Substitutions in a helical minibinder against mRNA interferase

The starting design is a 70-residue minibinder that lays its first two helices against strands and loops of its target, an mRNA interferase, with the following loop and third helix adding contacts at the edge. All structures here are predicted, and every statement about binding is inferred from them rather than measured.

Target sequence: MVKQYQIYWVILDPTLGSEINKIRPCVVISPNESNQFLNTVLIAPITSKIRNFPMRLGVVLENKSGQICFDQIRCIDKMRLKAKIAALSINDIESVKNILKEYLVN

Starting design: SSMDLFLRGEELKAEAKRGVRDPKHRKELIKAAKEFQKYVGADELSEAERERKAKKALDVFERLVEKYKQ

Here is the predicted structure of the unmutated complex.
């Protein structure tokens, strides 16, 4: 079963002007209560392009630096989830909770 | 690792976007990139087979990008 804070390879739809499907690492942010029963999950993609944006959280994945992009949350069908890469550490989970509270809860 | 292959693929896609203009060449590159992406994250394959097939497909993609750069 897909679990919150697990990281997967995810097939995303092509962006405007792109003819290539994108596969990207994404973290599941939806709660396990919905993950268990819905055909969909909420994910945030991880990018290697570091930007100084307020809704982005630095993360290290397989010894590579990246950012979780909470400005790009998507609802996707579970069929788009491919192989699992990892799960967030306890410290990263706490950081995710803090950034979501700061930017999504007014 | 699969993450190393993925990152190399992202660099190659950026190079192709900047350097390949011919529509026939871009179409061929799209096919090669799709073949590579098919194996990245392929959950029906073992991790070893996934990496082997992804690397093989990525080498093909890389050779085509180098061939078609202007």
């Amino acid at each position: 079963m897909v679990k919150q804070y697990q990281i997967y390879w995810v097939i995303l739809d092509p962006t405007l002007g792109s003819e290539i499907n994108k596969i990207r690492p994404c973290v599941v942010i939806s709660p396990n209560e919905s993950n268990q029963f819905l055909n969909t999950v909420l994910i945030a993609p991880i990018t290697s392009k570091i930007r100084n944006f307020p809704m982005r959280l630095g993360v290290v994945l397989e010894n590579k630096s990246g950012q979780i992009c909470f400005d790009q949350i998507r609802c996707i069908d579970k069929m788009r989830l491919k192989a699992k890469i990892a799960a967030l550490s306890i410290n990263d989970i706490e950081s995710v909770k803090n950034i979501l509270k700061e930017y999504l809860v007014n | 690792s699969s993450m190393d292959l993925f990152l190399r693929g992202e660099e190659l896609k950026a190079e192709a976007k900047r350097g390949v203009r011919d529509p026939k060449h871009r179409k061929e590159l799209i096919k090669a990139a799709k073949e590579f992406q098919k194996y990245v994250g392929a959950d029906e394959l073992s991790e070893a087979e996934r990496e082997r097939k992804a690397k093989k497909a990525l080498d093909v993609f890389e050779r085509l990008v180098e061939k078609y750069k202007q």

In the binder's first helix, Met3 and Phe6 rest against target Trp9 and Pro25, while Asp4 and Glu10 form salt bridges with target Lys64 and Arg24, respectively. The second helix runs past target Ile20 and Ile23 and ends at binder Gly41, whose backbone hydrogen-bonds to that of target Ala83. Each variant alters the binder and is compared with the baseline, the best design up to that point.

With F6D, predicted binding is reduced. The phenylalanine lies against target Trp9, Arg24 and Pro25, whereas the aspartate variant cannot be placed reliably. A short, charged side chain is probably a poor replacement for a ring on this largely nonpolar patch.

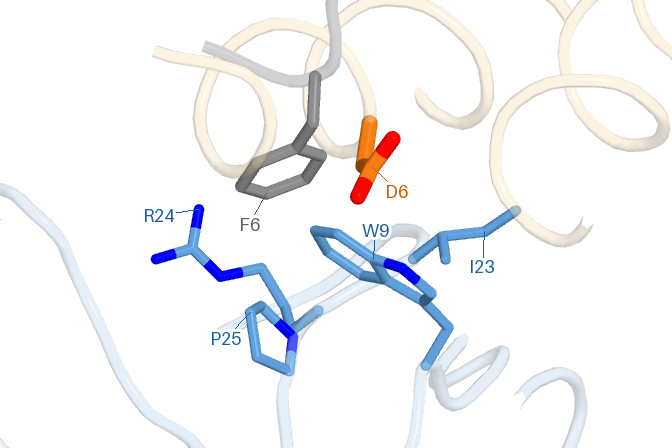
F6D beside target Trp9, Ile23, Arg24 and Pro25, with the old side chain in gray, the new one in orange and target residues in blue. Only one of the repeated predictions is pictured each time, with dashes for its possible hydrogen bonds; the discussion ignores those that don't recur across predictions.

D43E leaves predicted binding essentially unchanged. Either acid at this loop position touches target Lys82 and Ala83. A new hydrogen bond from the backbone of binder Ser2 to target Glu62 brings no evident benefit.

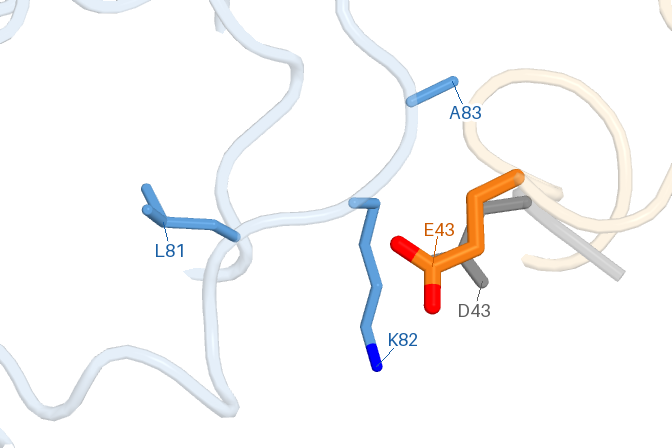
D43E with target Leu81, Lys82 and Ala83.

D43P is favored by the calculation and becomes the baseline. Proline keeps the contact with target Lys82 and loses that with Ala83, so contacts alone do not explain the gain. Its ring restricts the backbone and may hold the loop in a suitable shape.

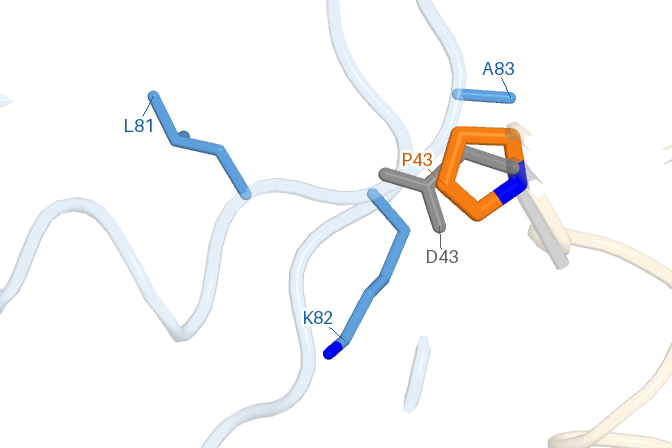
D43P with target Leu81, Lys82 and Ala83.

S2K is expected to be a far weaker binder. The serine only grazes target Trp9 and Glu62, yet the lysine variant has no dependable placement. A small polar residue may better suit the start of the first helix, where positive charge opposes the helix dipole.

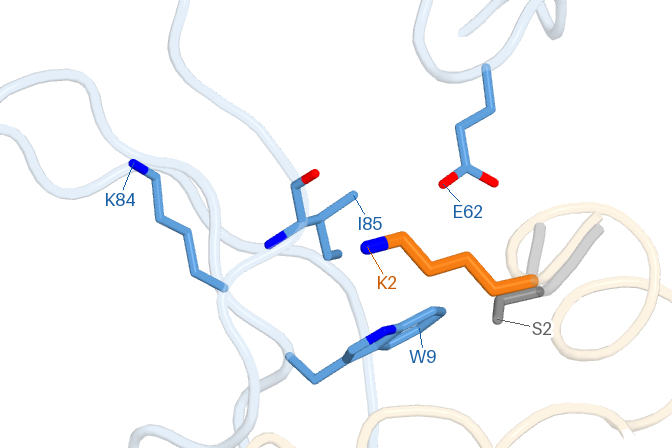
S2K overlaid on the earlier pose, with target Trp9, Glu62, Lys84 and Ile85.

For D4P, predicted affinity is much lower. The acid that pairs with target Lys64 is removed, and the binder's position becomes uncertain. Proline may also disturb the first turn of the helix.

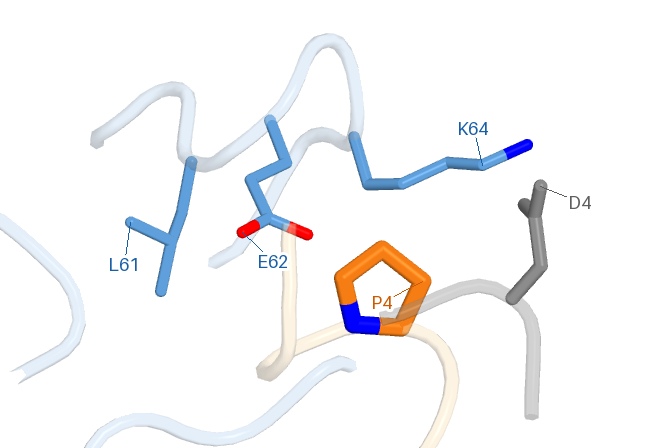
D4P overlaid on the earlier pose, with target Leu61, Glu62 and Lys64.

S1T comes out about level in the prediction and is not kept. Threonine hydrogen-bonds to target Glu62, which serine only brushes, but at a chain end such a bond probably competes with water.

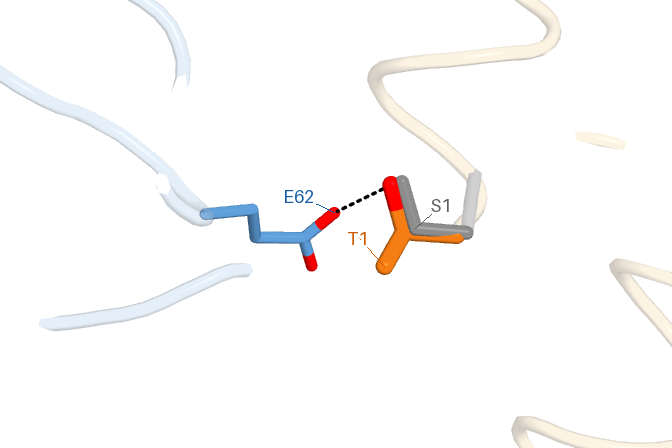
S1T with target Glu62.

Predicted binding is about the same with R21K. Neither residue at this loop position makes lasting contact with the target, and the charge is conserved.

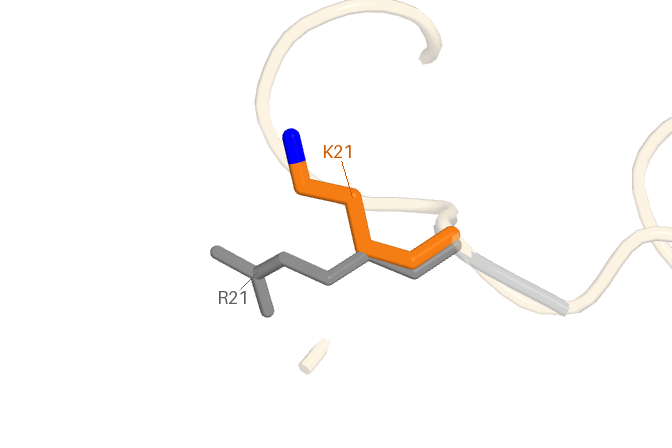
R21K, with no target residue near enough to draw.

A42R is disfavored by the calculation. The loop alanine lightly touches target Ala83, while arginine finds no stable partner, and binder Arg50 loses its own contact with Ala83. The long, charged side chain may unsettle the junction between the loop and third helix.

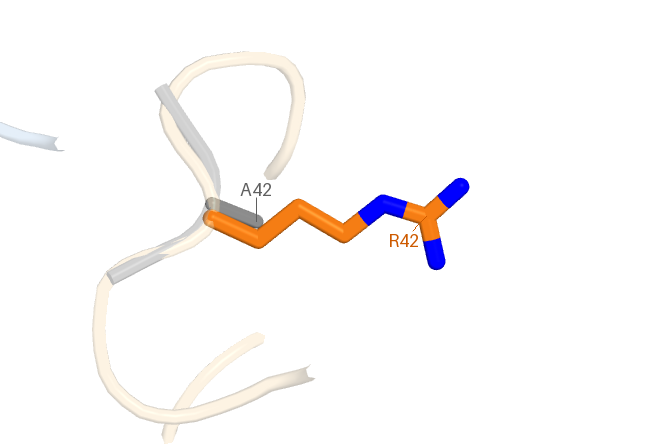
A42R, with no target residue near enough to draw.

Q37L falls far behind in the prediction. From the second helix, glutamine touches target Asn21 and Ile23 and hydrogen-bonds to the Asn21 backbone. Leucine retains only Ile23, and a new contact between that residue and binder Phe6 does not compensate. The likely cost is the hydrogen bond, which a hydrocarbon side chain cannot make.

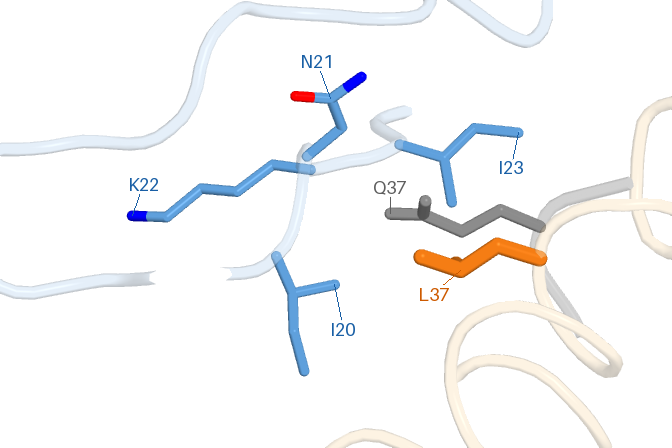
Q37L with target Ile20, Asn21, Lys22 and Ile23.

With K34E, predicted binding is greatly reduced. This second-helix lysine has no persistent target contact in the baseline, so the contacts do not explain why the variant lacks a credible placement. Repulsion between the new glutamate and nearby target Glu19 is one possibility.

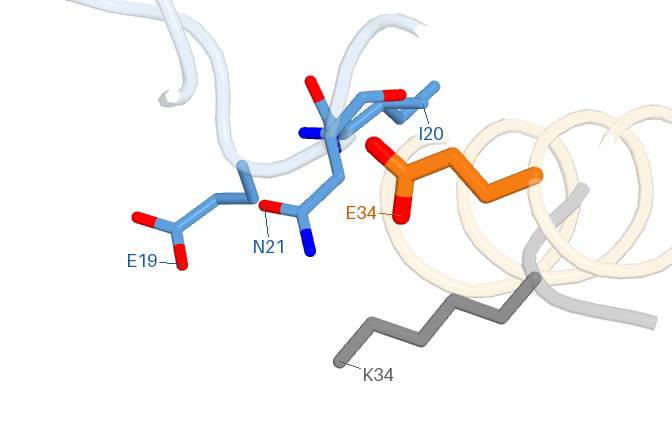
K34E overlaid on the earlier pose, with target Glu19, Ile20 and Asn21.

D4G lowers predicted affinity. The salt bridge with target Lys64 gives way to a glancing contact. Since glycine and proline both fare worse than aspartate, the missing charge is a plausible common cause, although both also change how the backbone behaves.

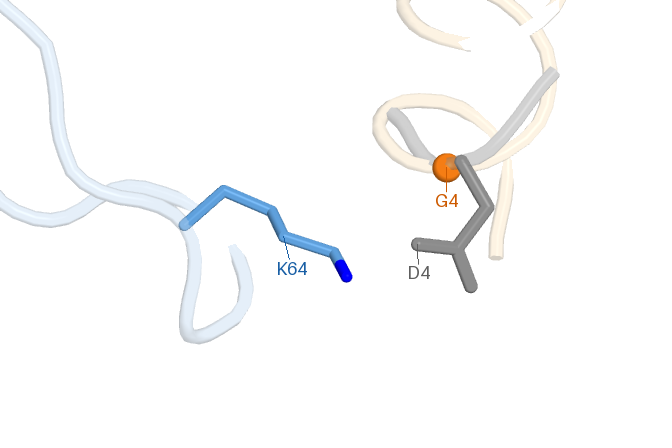
D4G with target Lys64.

R50F is expected to bind more weakly. Arginine reaches from the third helix to target Ala83, but phenylalanine does not settle against the target. Binder Met3 also loses target Pro25, and binder Phe6 trades target Arg24 for Ile23, suggesting that the effect spreads to the first helix.

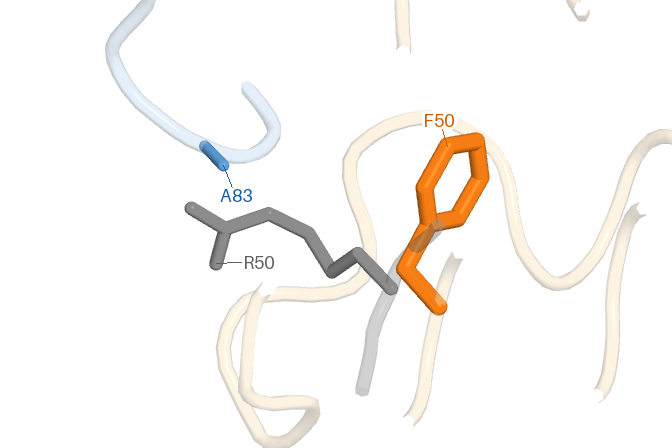
R50F with target Ala83.

G41M greatly improves predicted binding and joins D43P in the baseline. Methionine preserves the backbone hydrogen bond with target Ala83 and adds side-chain contacts with target Trp9, Ile11, Ile23 and Lys82. Its flexible, nonpolar chain appears to fill a space that glycine leaves empty. Elsewhere, binder Ser1 and Ser2 engage target Glu62, while binder Phe6 leaves target Arg24 and meets Ile23, which binder Val40 no longer touches.

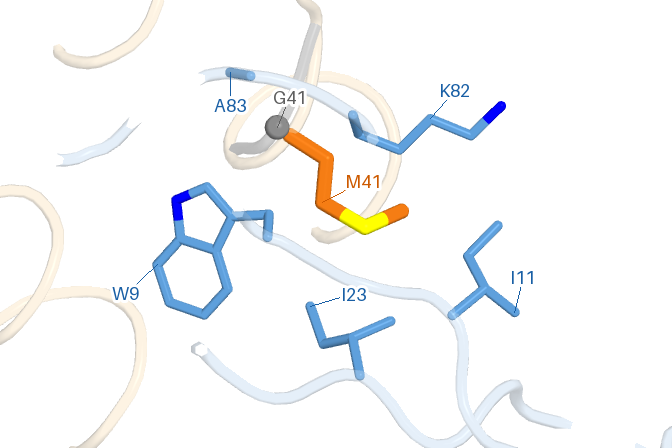
G41M with target Trp9, Ile11, Ile23, Lys82 and Ala83.

E47N makes little difference to predicted affinity and is not carried forward. The third-helix glutamate lies near the similarly charged target Glu62, whereas asparagine has no consistent contact. Any repulsion it relieves is presumably weak.

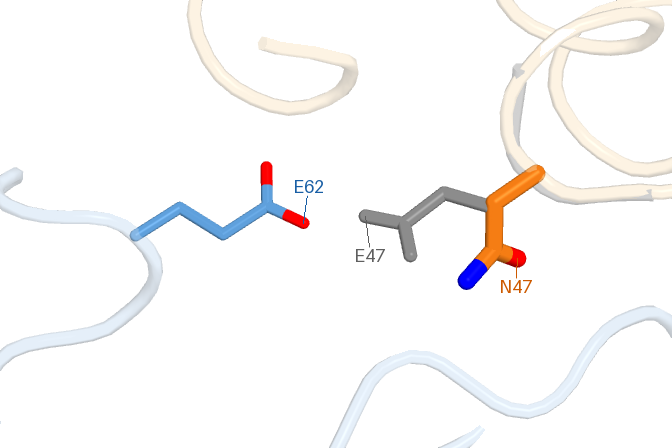
E47N with target Glu62.

F6I comes out behind in the prediction. Isoleucine keeps target Trp9 and Ile23 but loses Pro25, and the binder shifts. Binder Leu7 gains target Trp9, and binder Glu10 gains target Lys22 and a hydrogen bond to the Ile23 backbone, but binder Ser1 and Ser2 let go of target Glu62. Together with F6D, this suggests that the broad ring matters as well as nonpolar character.

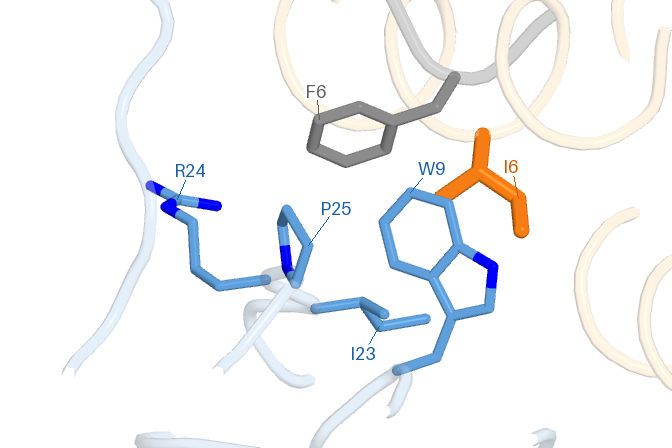
F6I with target Trp9, Ile23, Arg24 and Pro25.

The calculation strongly disfavors P43W. Proline sits against target Lys82, while the tryptophan variant has no well-defined bound position. Both its bulk and the loss of proline's restraint on the loop could contribute.

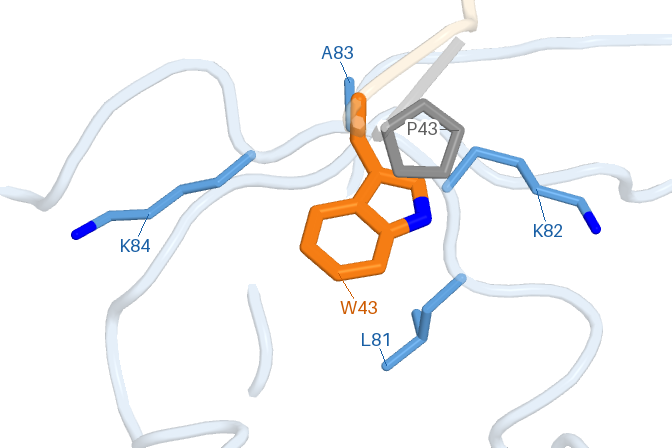
P43W overlaid on the earlier pose, with target Leu81, Lys82, Ala83 and Lys84.

V40L raises predicted affinity and is added to the baseline. Where valine offers a backbone hydrogen bond to target Trp9, leucine presses against that residue, and binder Ser2 gains a further hydrogen bond to target Glu62. Leucine's longer reach and greater preference for helices may both help near the end of the second helix.

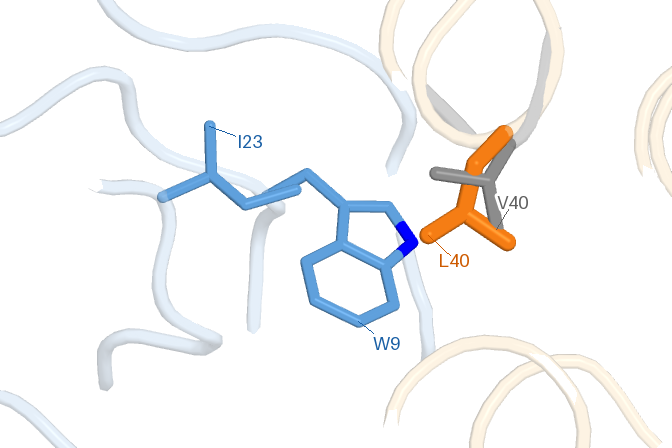
V40L with target Trp9 and Ile23.

With P43A, predicted binding is sharply reduced. Alanine loses the contact with target Lys82, and target Glu62 loses contacts with binder Met3 and the backbone of binder Ser2. Small, bulky and acidic residues all fare worse than proline here, which points to its backbone constraint as the likely advantage.

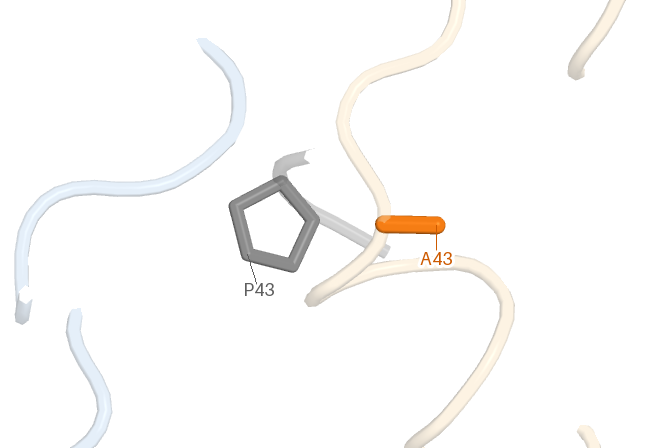
P43A with the old binder overlaid on the new pose and no target residue near enough to draw.

The best design overall is V40L+G41M+D43P, which has a confidently modelled interface and is expected to be a much stronger binder than the starting design.

Final design: SSMDLFLRGEELKAEAKRGVRDPKHRKELIKAAKEFQKYLMAPELSEAERERKAKKALDVFERLVEKYKQ

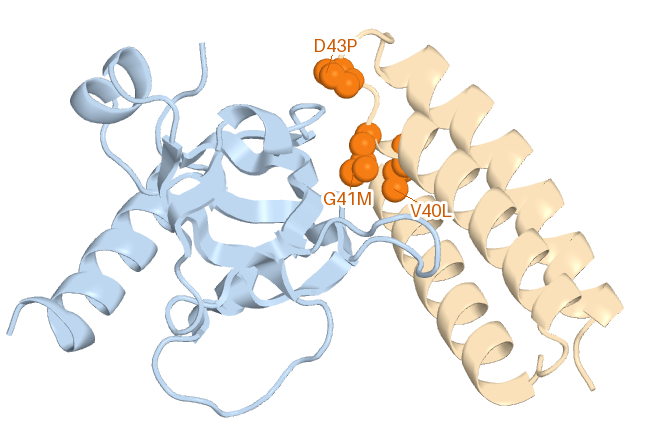
The final complex, with the target in pale blue, the binder in pale orange and the side chains changed by V40L+G41M+D43P as orange spheres.

The predictions favor a binder that covers the nonpolar surface around target Trp9, Ile11, Ile23 and Pro25, using Met3, an aromatic ring at position 6, leucine at 40 and methionine at 41, while binder Ile30 and Ala33 cover target Ile20. Around this core they favor specific polar partners: serine at 2 for target Glu62, aspartate at 4 for target Lys64, and glutamine at 37 for the backbone of target Asn21. Lysine is preferred to glutamate at 34, where in the final model it hydrogen-bonds to target Thr15 and the Glu19 backbone. At the edge, the calculation prefers a small residue at 42, proline at 43 and arginine at 50, and tolerates the mild changes tried at 1, 21 and 47. It disfavors lysine at 2, loss of the ring at 6, removal of the polar groups at 4 and 37, and replacement of the loop proline by either a smaller or a larger residue.